# Reading an interface: a binder for an Lrp/AsnC family regulator

The target is an Lrp/AsnC family transcriptional regulator from Candidatus Bathyarchaeota, and the sequence shown may be only one domain of it. Proteins of this family bind DNA and regulate genes in bacteria and archaea.

Target sequence: MNRSLVYLENIFANQPAIITATPSQGFLKPKRSAFVFITADSESSQDALEDLRKMSEVQEVYLAHGAYDIVAKVSGESLEHLRDDVLRKIRSLSGIKSTLTLTVI

The binder is a 70-residue miniprotein, and its starting form is the first baseline.

Starting binder sequence: SLSKEERIRRVFEKAKRLIKKFLKPGDEESFSKEAVEKILKDLVKEAKENGLKVFIDADDEELQKLLEEL

This is the structural model for those sequences.
């Protein structure tokens, strides 16, 4: 269990090969949320905070003290979206050194 | 009786309360690795009681070792 169980479980064959016009599958899915604990270069923490606040997926952001510099609450359409898109965006921000992501399934 | 979405929301609200305890500066009360470990243990317990699982993704080797205990 060194890797997240969800990383392996968020596969998903639920995308149809043919996209239909029915809207029921897409927007009826419950959103997924996660807390992301972030370390950043000390010179970059404020810039990273501002960049996080610009992301529509970031619902709340807090300055932290100690082993982590920022805690963000994020949301997305699915665990896959959080992992493959939201977390990648966060990790690409200037000055981000590491992330720890926590969610519930 | 409670929906899965409602149970998830309750666990997240508890997570928020636990995390907020450590957002203020302080020598012994700051976000140490030990404080994170306690938060994770409390949330795993709460999630389990609600029929849920906690997903954790970490890119820190020390945190990977901590997660092995959970």
């Amino acid at each position: 269990m060194n890797r997240s169980l969800v990383y392996l479980e968020n596969i998903f064959a639920n995308q149809p090969a043919i996209i239909t016009a029915t809207p029921s599958q897409g927007f009826l899915k419950p959103k997924r949320s996660a807390f992301v604990f972030i370390t950043a270069d000390s010179e970059s923490s404020q810039d990273a905070l501002e960049d996080l606040r610009k992301m529509s997926e970031v619902q709340e952001v807090y300055l932290a003290h100690g082993a982590y510099d920022i805690v963000a609450k994020v949301s997305g359409e699915s665990l896959e979206h959080l992992r493959d898109d939201v977390l990648r965006k966060i990790r690409s921000l200037s000055g981000i050194k590491s992330t720890l992501t926590l969610t519930v399934i | 009786s409670l929906s899965k979405e409602e149970r998830i929301r309750r666990v997240f609200e508890k997570a928020k309360r636990l995390i907020k305890k450590f957002l203020k500066p302080g020598d012994e009360e700051s976000f140490s690795k030990e404080a994170v470990e306690k938060i994770l243990k409390d949330l795993v317990k709460e999630a389990k009681e609600n029929g849920l699982k906690v997903f954790i993704d970490a890119d820190d080797e020390e945190l990977q070792k901590l997660l092995e205990e959970l």

The site is largely a sheet surface. One part is greasy and aromatic, with the target's Phe35, Phe37, Tyr62 and Val71, flanked by the charged Glu60 and Lys73. Another is the target strand from Ser98 to Ile105, with Arg91 on a nearby helix. The binder's first helix covers the former, and its short strand, residues 53 to 58, pairs with the latter.

Nobody has measured binding here: structures and outcomes alike are a prediction model's output. Each candidate carries several replacements, all in the binder, and is compared with the baseline, the best design so far.

## Candidate 1

Would you expect phenylalanine 12 to tryptophan, serine 32 to tyrosine and aspartate 57 to leucine to help this binder engage the target? Phe12 packs on the target's Ser33, Ala34, Phe35 and Val104. Ser32 only grazes Ala67. Asp57 forms a salt bridge with Arg91 and a backbone hydrogen bond with Thr101.

Result: No, it should hinder engagement; the candidate is predicted to be worse, and the baseline stays. The model finds no dependable pose, so there are no new contacts to read. One plausible factor is that leucine 57 has no charge to pair with Arg91.

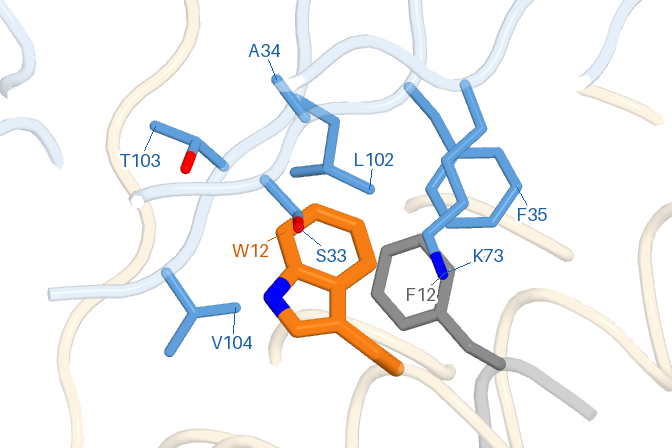
Phenylalanine 12 to tryptophan, with the old side chain in gray, the new one in orange and target residues, including Ser33, Phe35 and Val104, in blue. The close-ups each come from a single predicted structure, whose polar contacts are dashed; the description keeps to bonds found in a majority of the models.

## Candidate 2

Should I expect isoleucine 19 to tryptophan, lysine 53 to methionine and alanine 58 to tryptophan to boost binding? Ile19 packs on the target's Phe35, Phe37 and Val71. Lys53 pairs with Ile105 through its backbone, and Ala58 lightly touches Thr99 and Leu100.

Result: No, expect a decline in predicted binding; the baseline stays. Again the modelled complex is too uncertain to interpret. Two of the replacements put a bulky tryptophan in place of a smaller side chain, which may not fit.

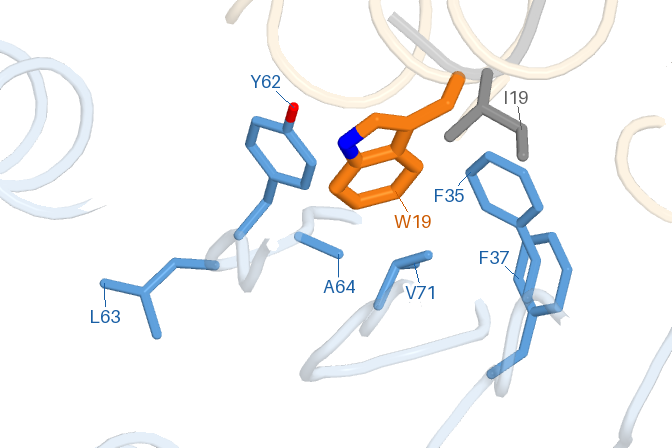
Isoleucine 19 to tryptophan, with target residues including Phe35, Phe37, Tyr62 and Val71.

## Candidate 3

Would you expect phenylalanine 12 to tryptophan, leucine 23 to glycine and serine 30 to lysine to destabilise the binder–target complex? Phe12 has the contacts described in Candidate 1. Leu23 packs on the target's Tyr62 and Val71, while Ser30 merely grazes His65.

Result: No, the complex is likely stabilised, by a large predicted margin, and this becomes the baseline. The pose shifts. Trp12 now packs on Phe35, Glu60, Tyr62, Val71, Ala72 and Lys73, and hydrogen-bonds to Glu60. Gly23 and Lys30 make no lasting contact. Tryptophan's large aromatic ring, which also carries a polar N–H, probably suits this mixed patch, though the three changes came together.

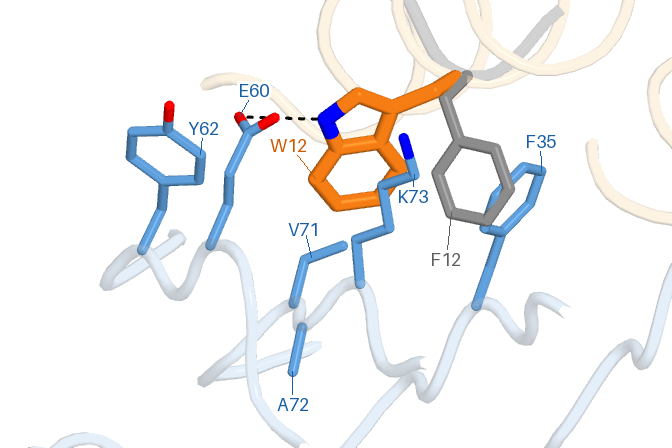
Phenylalanine 12 to tryptophan, the old binder laid onto the new pose, with target residues including Phe35, Glu60, Tyr62 and Lys73.

## Candidate 4

Summarise the binding consequence of the variant with valine 11 to phenylalanine, leucine 40 to tyrosine and leucine 52 to tyrosine. In the baseline, these three pack respectively on the target's Phe35, Leu100 and Ile105.

Result: Reduced binding, with a large predicted loss; the baseline stays. The model no longer places the binder with confidence. All three replacements are bulkier than the aliphatic side chains they displace, so crowding is a reasonable suspicion.

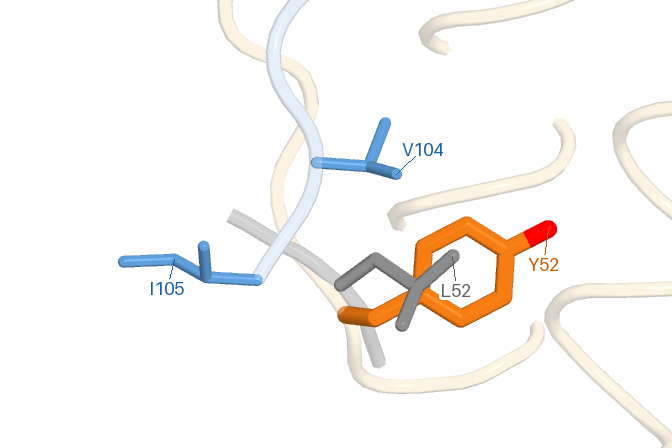
Leucine 52 to tyrosine, the variant laid onto the earlier design's pose, with the target's Val104 and Ile105.

## Candidate 5

I'm curious, and would appreciate your insight, about whether lysine 4 to arginine, alanine 15 to glycine and valine 54 to leucine are predicted to hold the target more firmly than the baseline does. Lys4 packs on the target's Ile105 but sits near the like-charged Arg32. Ala15 brushes Phe37, and Val54 brushes Leu102, Thr103 and Val104.

Result: No, far less firmly, according to the prediction, and the baseline stays. No reliable pose emerges. These are mild replacements, and the contacts do not explain so large a drop.

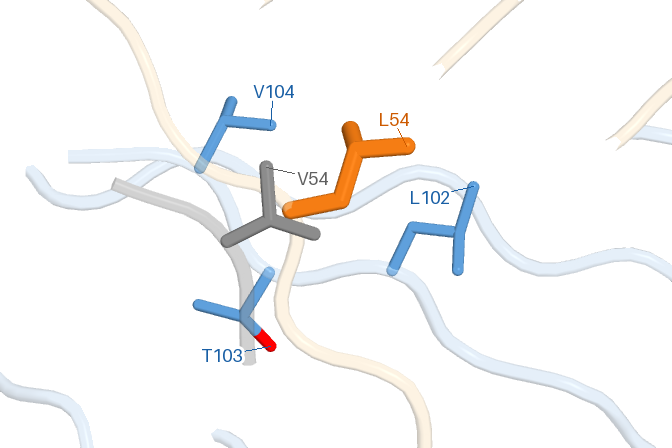
Valine 54 to leucine, the variant laid onto the earlier design's pose, with the target's Leu102, Thr103 and Val104.

## Candidate 6

Do tryptophan 12 to phenylalanine, glutamate 49 to lysine and alanine 58 to proline compromise binding relative to the baseline? Trp12 packs across the target's Phe35-to-Lys73 patch and hydrogen-bonds to Glu60. Glu49 has no lasting contact, and Ala58 packs on Leu100.

Result: Yes, they compromise it badly in the prediction, and the baseline stays. The binder's placement is unresolved. Phenylalanine has no polar group with which to replace the hydrogen bond to Glu60, which may contribute.

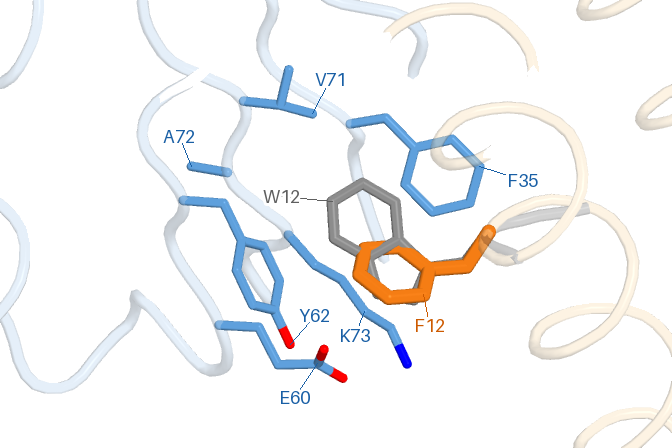
Tryptophan 12 to phenylalanine, the variant laid onto the earlier design's pose, with target residues including Phe35, Glu60 and Tyr62.

## Candidate 7

Would you expect phenylalanine 22 to glutamine, lysine 53 to tryptophan and leucine 63 to methionine to help this binder engage the target? Phe22 just reaches the target's His65. Lys53 packs on Ile105 and pairs with its backbone, and Leu63 packs on Leu100.

Result: No, engagement should suffer greatly, by prediction, and the baseline stays. There is no trustworthy pose to inspect. Tryptophan 53 is the most drastic change in size and may disturb the strand, but nothing here isolates it.

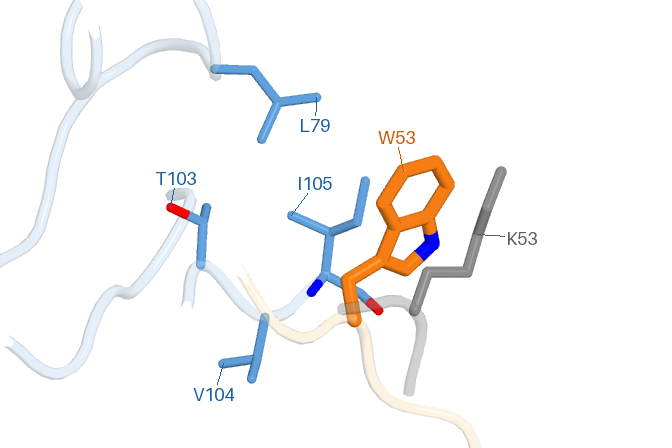
Lysine 53 to tryptophan, the variant laid onto the earlier design's pose, with target residues including Thr103, Val104 and Ile105.

## Candidate 8

Should I expect phenylalanine 22 to tyrosine, valine 36 to arginine and valine 54 to leucine to boost binding? Phe22 scarcely meets the target's His65. Val36 packs on Ala67 and Tyr68, and Val54 lightly touches Leu102, Thr103 and Val104.

Result: Yes, a boost is predicted, and this becomes the baseline. Leu54 now packs on Leu102 and Val104, Arg36 keeps its packing on Tyr68, and Tyr22 has no steady contact. Elsewhere, Ile19 gains a backbone hydrogen bond with Ala67. Leucine's greater length may help it cover the greasy target strand, although the same replacement also appears in Candidate 5, which fares badly.

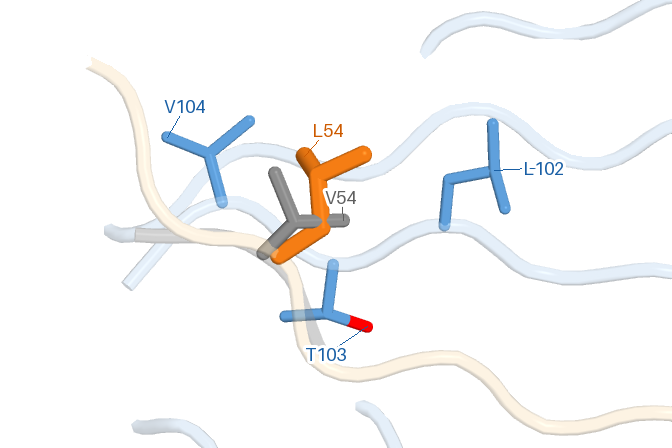
Valine 54 to leucine, with the target's Leu102, Thr103 and Val104.

## Candidate 9

Would you expect isoleucine 8 to methionine, leucine 43 to isoleucine and isoleucine 56 to glutamine to destabilise the binder–target complex? Ile8 packs on the target's Ser33, Phe35 and Val104, Leu43 on Phe37 and Leu102, and Ile56 on Leu102.

Result: Yes, the complex is likely destabilised, and the baseline stays. Met8 retains only Val104 and Ile43 only Leu102, while Gln56 packs on both Leu100 and Leu102. The lost packing on Phe35 and Phe37 is the likeliest reason.

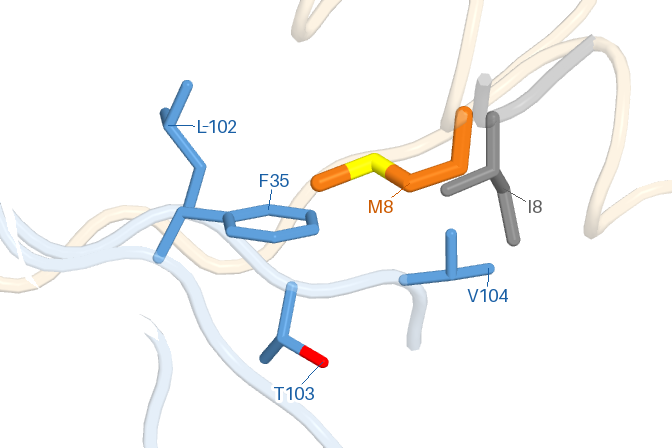
Isoleucine 8 to methionine, the old binder laid onto the new pose, with target residues including Phe35 and Val104.

## Candidate 10

Summarise the binding consequence of the variant with lysine 16 to glutamate, aspartate 57 to tryptophan and aspartate 59 to serine. Lys16 packs on the target's Tyr62. Asp57 and Asp59 both form salt bridges with Arg91. Asp57 also pairs with the backbone of Thr101, and Asp59 hydrogen-bonds to Thr99.

Result: Reduced binding, with a large predicted loss; the baseline stays. The model cannot settle on a pose. Removing both negative charges that face Arg91 probably hurts.

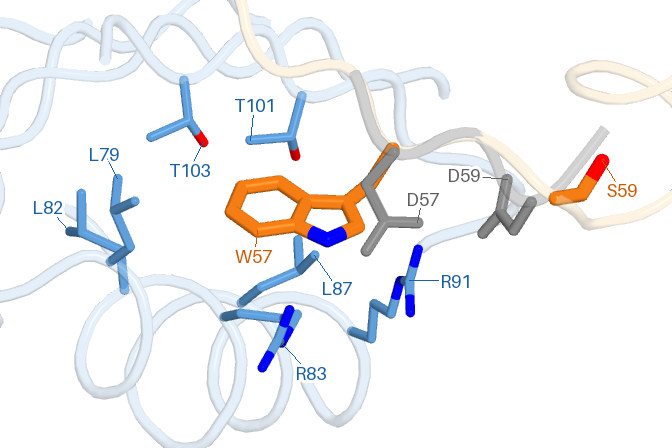
Aspartate 57 to tryptophan and aspartate 59 to serine, the variant laid onto the earlier design's pose, with target residues including Arg91 and Thr101.

## Candidate 11

I'm curious, and would appreciate your insight, about whether alanine 15 to leucine, phenylalanine 55 to glutamine and alanine 58 to valine are predicted to hold the target more firmly than the baseline does. Ala15 packs on the target's Phe37. Phe55 packs on Arg83 and Ile105 and pairs with the backbone of Thr103. Ala58 lightly touches Arg91, Thr99 and Leu100.

Result: No, about as firmly, by prediction, so the baseline stays. Leu15 still packs on Phe37, Gln55 keeps only the backbone bond, and Val58 packs on Leu100. The pose shifts, and Ile19 loses its backbone bond with Ala67. Gains and losses may roughly cancel.

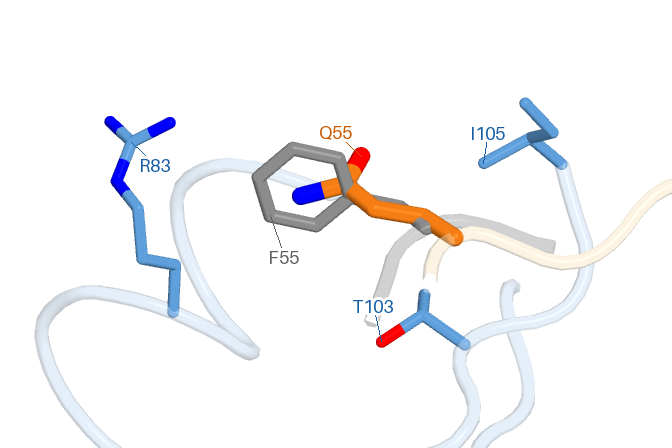
Phenylalanine 55 to glutamine, with the target's Arg83, Thr103 and Ile105.

## Candidate 12

Do isoleucine 39 to valine, phenylalanine 55 to leucine and isoleucine 56 to proline compromise binding relative to the baseline? Ile39 only skims the target's Ala67. Phe55 packs on Arg83 and Ile105 and pairs with the backbone of Thr103, and Ile56 packs on Leu102.

Result: No, the prediction is an improvement, and this becomes the baseline. Leu55 keeps the backbone bond and Ile105 but drops Arg83. Pro56 and Val39 make only light contact. Arg36 gains a side-chain hydrogen bond to the backbone of Ala67, yet Asp59 loses its backbone bond with Thr99, so the contacts only partly explain the gain.

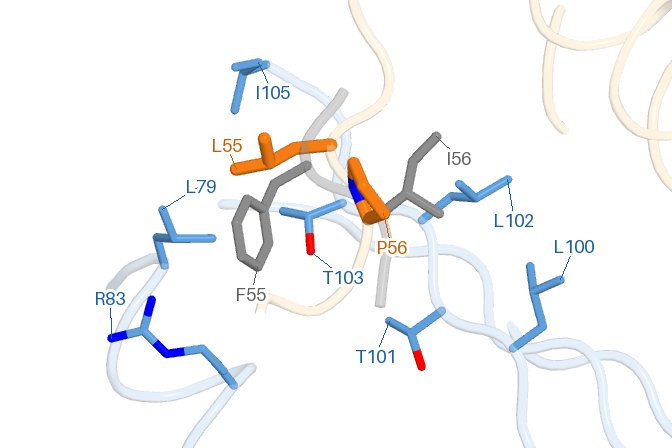
Phenylalanine 55 to leucine and isoleucine 56 to proline, with target residues including Arg83, Leu102, Thr103 and Ile105.

## Candidate 13

Would you expect tryptophan 12 to aspartate, arginine 36 to tryptophan and leucine 52 to histidine to help this binder engage the target? Trp12 holds the aromatic patch and Glu60. Arg36 packs on the target's Ala67 and Tyr68 and hydrogen-bonds to the backbone of Ala67, and Leu52 packs on Val104.

Result: No, engagement should be strongly hindered, by prediction, and the baseline stays. No contacts can be read with confidence. Aspartate 12 would bring a negative charge to a greasy patch beside the negative Glu60, a likely handicap.

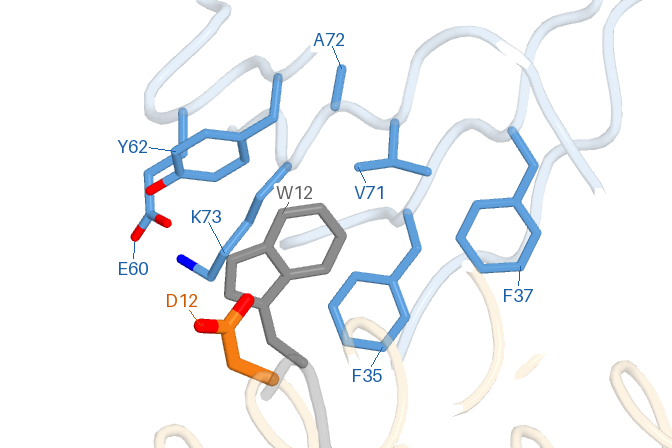
Tryptophan 12 to aspartate, the variant laid onto the earlier design's pose, with target residues including Phe35, Glu60, Tyr62 and Val71.

## Candidate 14

Should I expect tryptophan 12 to phenylalanine, phenylalanine 31 to aspartate and leucine 55 to phenylalanine to boost binding? Trp12 has the same contacts as before. Phe31 has no steady contact, and Leu55 packs on the target's Ile105 and pairs with the backbone of Thr103.

Result: No, expect a decline in predicted binding; the baseline stays. Phe12 packs on the same six target residues but loses the hydrogen bond to Glu60, a likely part of the cost. Asp31 touches nothing steadily. Phe55 regains Arg83 and keeps its other contacts, while Lys53 stops packing on Ile105.

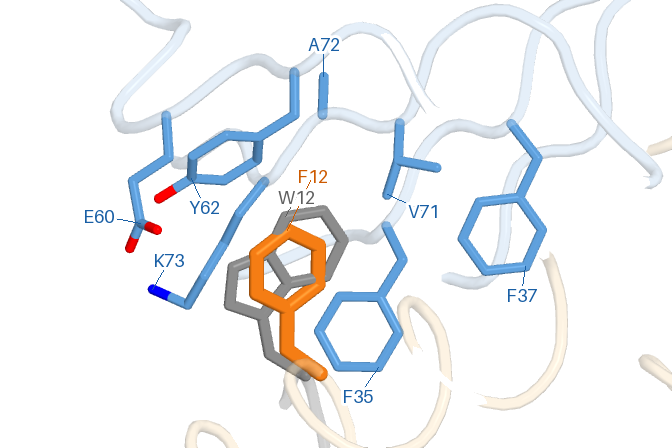
Tryptophan 12 to phenylalanine, with target residues including Phe35, Glu60, Tyr62 and Lys73.

## Candidate 15

Would you expect alanine 15 to glycine, leucine 40 to alanine and alanine 58 to serine to destabilise the binder–target complex? Ala15 packs on the target's Phe37 and Leu40 on Leu100, while Ala58 has no steady contact.

Result: No, the complex is likely stabilised, by prediction, and this becomes the baseline. Gly15 and Ala40 touch nothing steadily, but Ser58 packs on Leu100. Binder residues Lys16, Arg17 and Lys20 gain contacts with the target's loop at Ile11 and Phe12. The smaller side chains may leave room for a slight resettling that brings these contacts about.

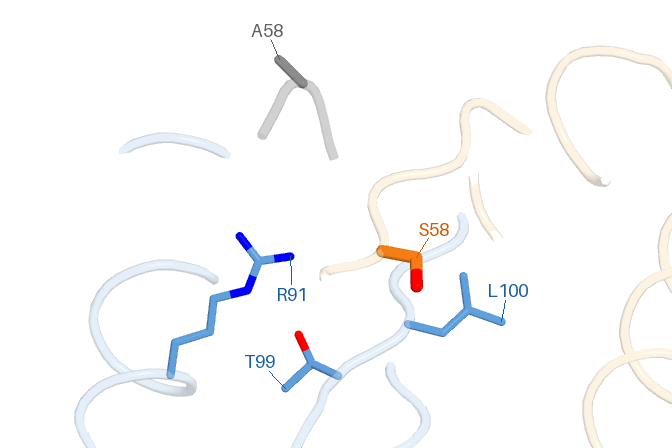
Alanine 58 to serine, the old binder laid onto the new pose, with the target's Arg91, Thr99 and Leu100.

## Candidate 16

Summarise the binding consequence of the variant with lysine 16 to valine, glycine 23 to threonine and leucine 55 to glycine. Lys16 packs on the target's Ile11, Phe12 and Tyr62 and forms a salt bridge with Glu60. Gly23 skims His65, Gly66 and Ala67. Leu55 packs on Ile105 and pairs with the backbone of Thr103.

Result: Reduced binding, with a large predicted loss; the baseline stays. Val16 has no steady contact, Thr23 still skims the loop, and Gly55 keeps only its backbone bond. Arg17 and Lys20 also lose Ile11. Uncharged valine cannot pair with Glu60, which probably matters.

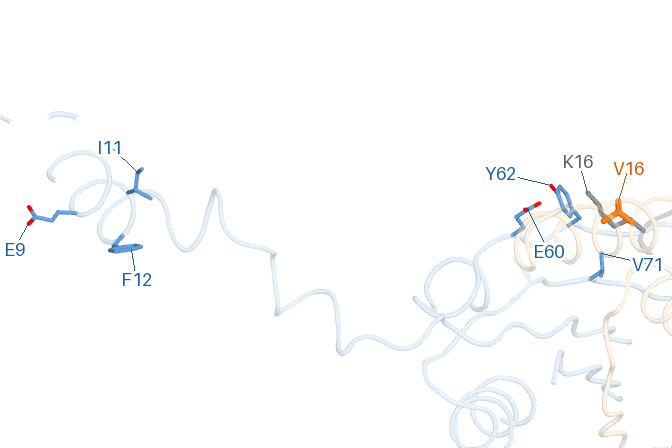
Lysine 16 to valine, with target residues including Ile11, Phe12, Glu60 and Tyr62.

## What this target wants from a binder

The best design overall is Candidate 15, predicted to be far better than the starting binder.

Final binder sequence: SLSKEERIRRVWEKGKRLIKKYGKPGDEEKFSKEAREKVAKDLVKEAKENGLKLLPDSDDEELQKLLEEL

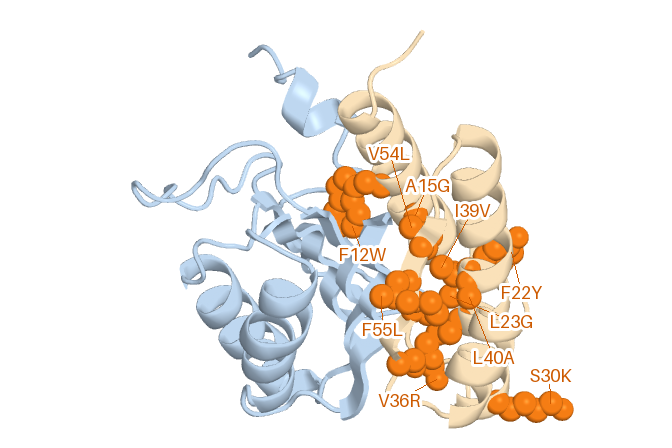
The whole final complex, with the target in pale blue, the binder in pale orange and the side chains that differ from the start as orange spheres.

The predictions favor a large aromatic side chain with a polar group at binder position 12. Tryptophan covers the target's Phe35, Tyr62 and Val71 and hydrogen-bonds to Glu60. Both sets that swap it for phenylalanine, and the one that uses aspartate, fall behind. Yet tryptophan is not enough alone, since Candidate 1 has it and is still predicted to be worse.

Around it, position 16 favors a positive charge facing Glu60, while positions 8 and 43 favor the original isoleucine and leucine, which pack on Phe35 and Phe37. At the other end, aspartates 57 and 59 suit Arg91 and Thr99, and every set that removes either one is predicted to be worse.

The binder's strand needs its backbone pairing with Thr101, Thr103 and Ile105. Leucine at 54 and 55 adds greasy cover, though leucine 54 appears in both a losing and a winning set. Lysine 53 is best kept, as the sets with methionine or tryptophan there both lose. Small side chains are accepted at 15, 40 and 58: glycine, alanine and serine arrive together in the best design, though glycine 15 also appears in the losing Candidate 5.

What to avoid, then, is acid near Glu60, loss of the acids near Arg91, and extra bulk where the fit is already close. Because replacements always came in threes, these remain leanings of the model, not proven rules.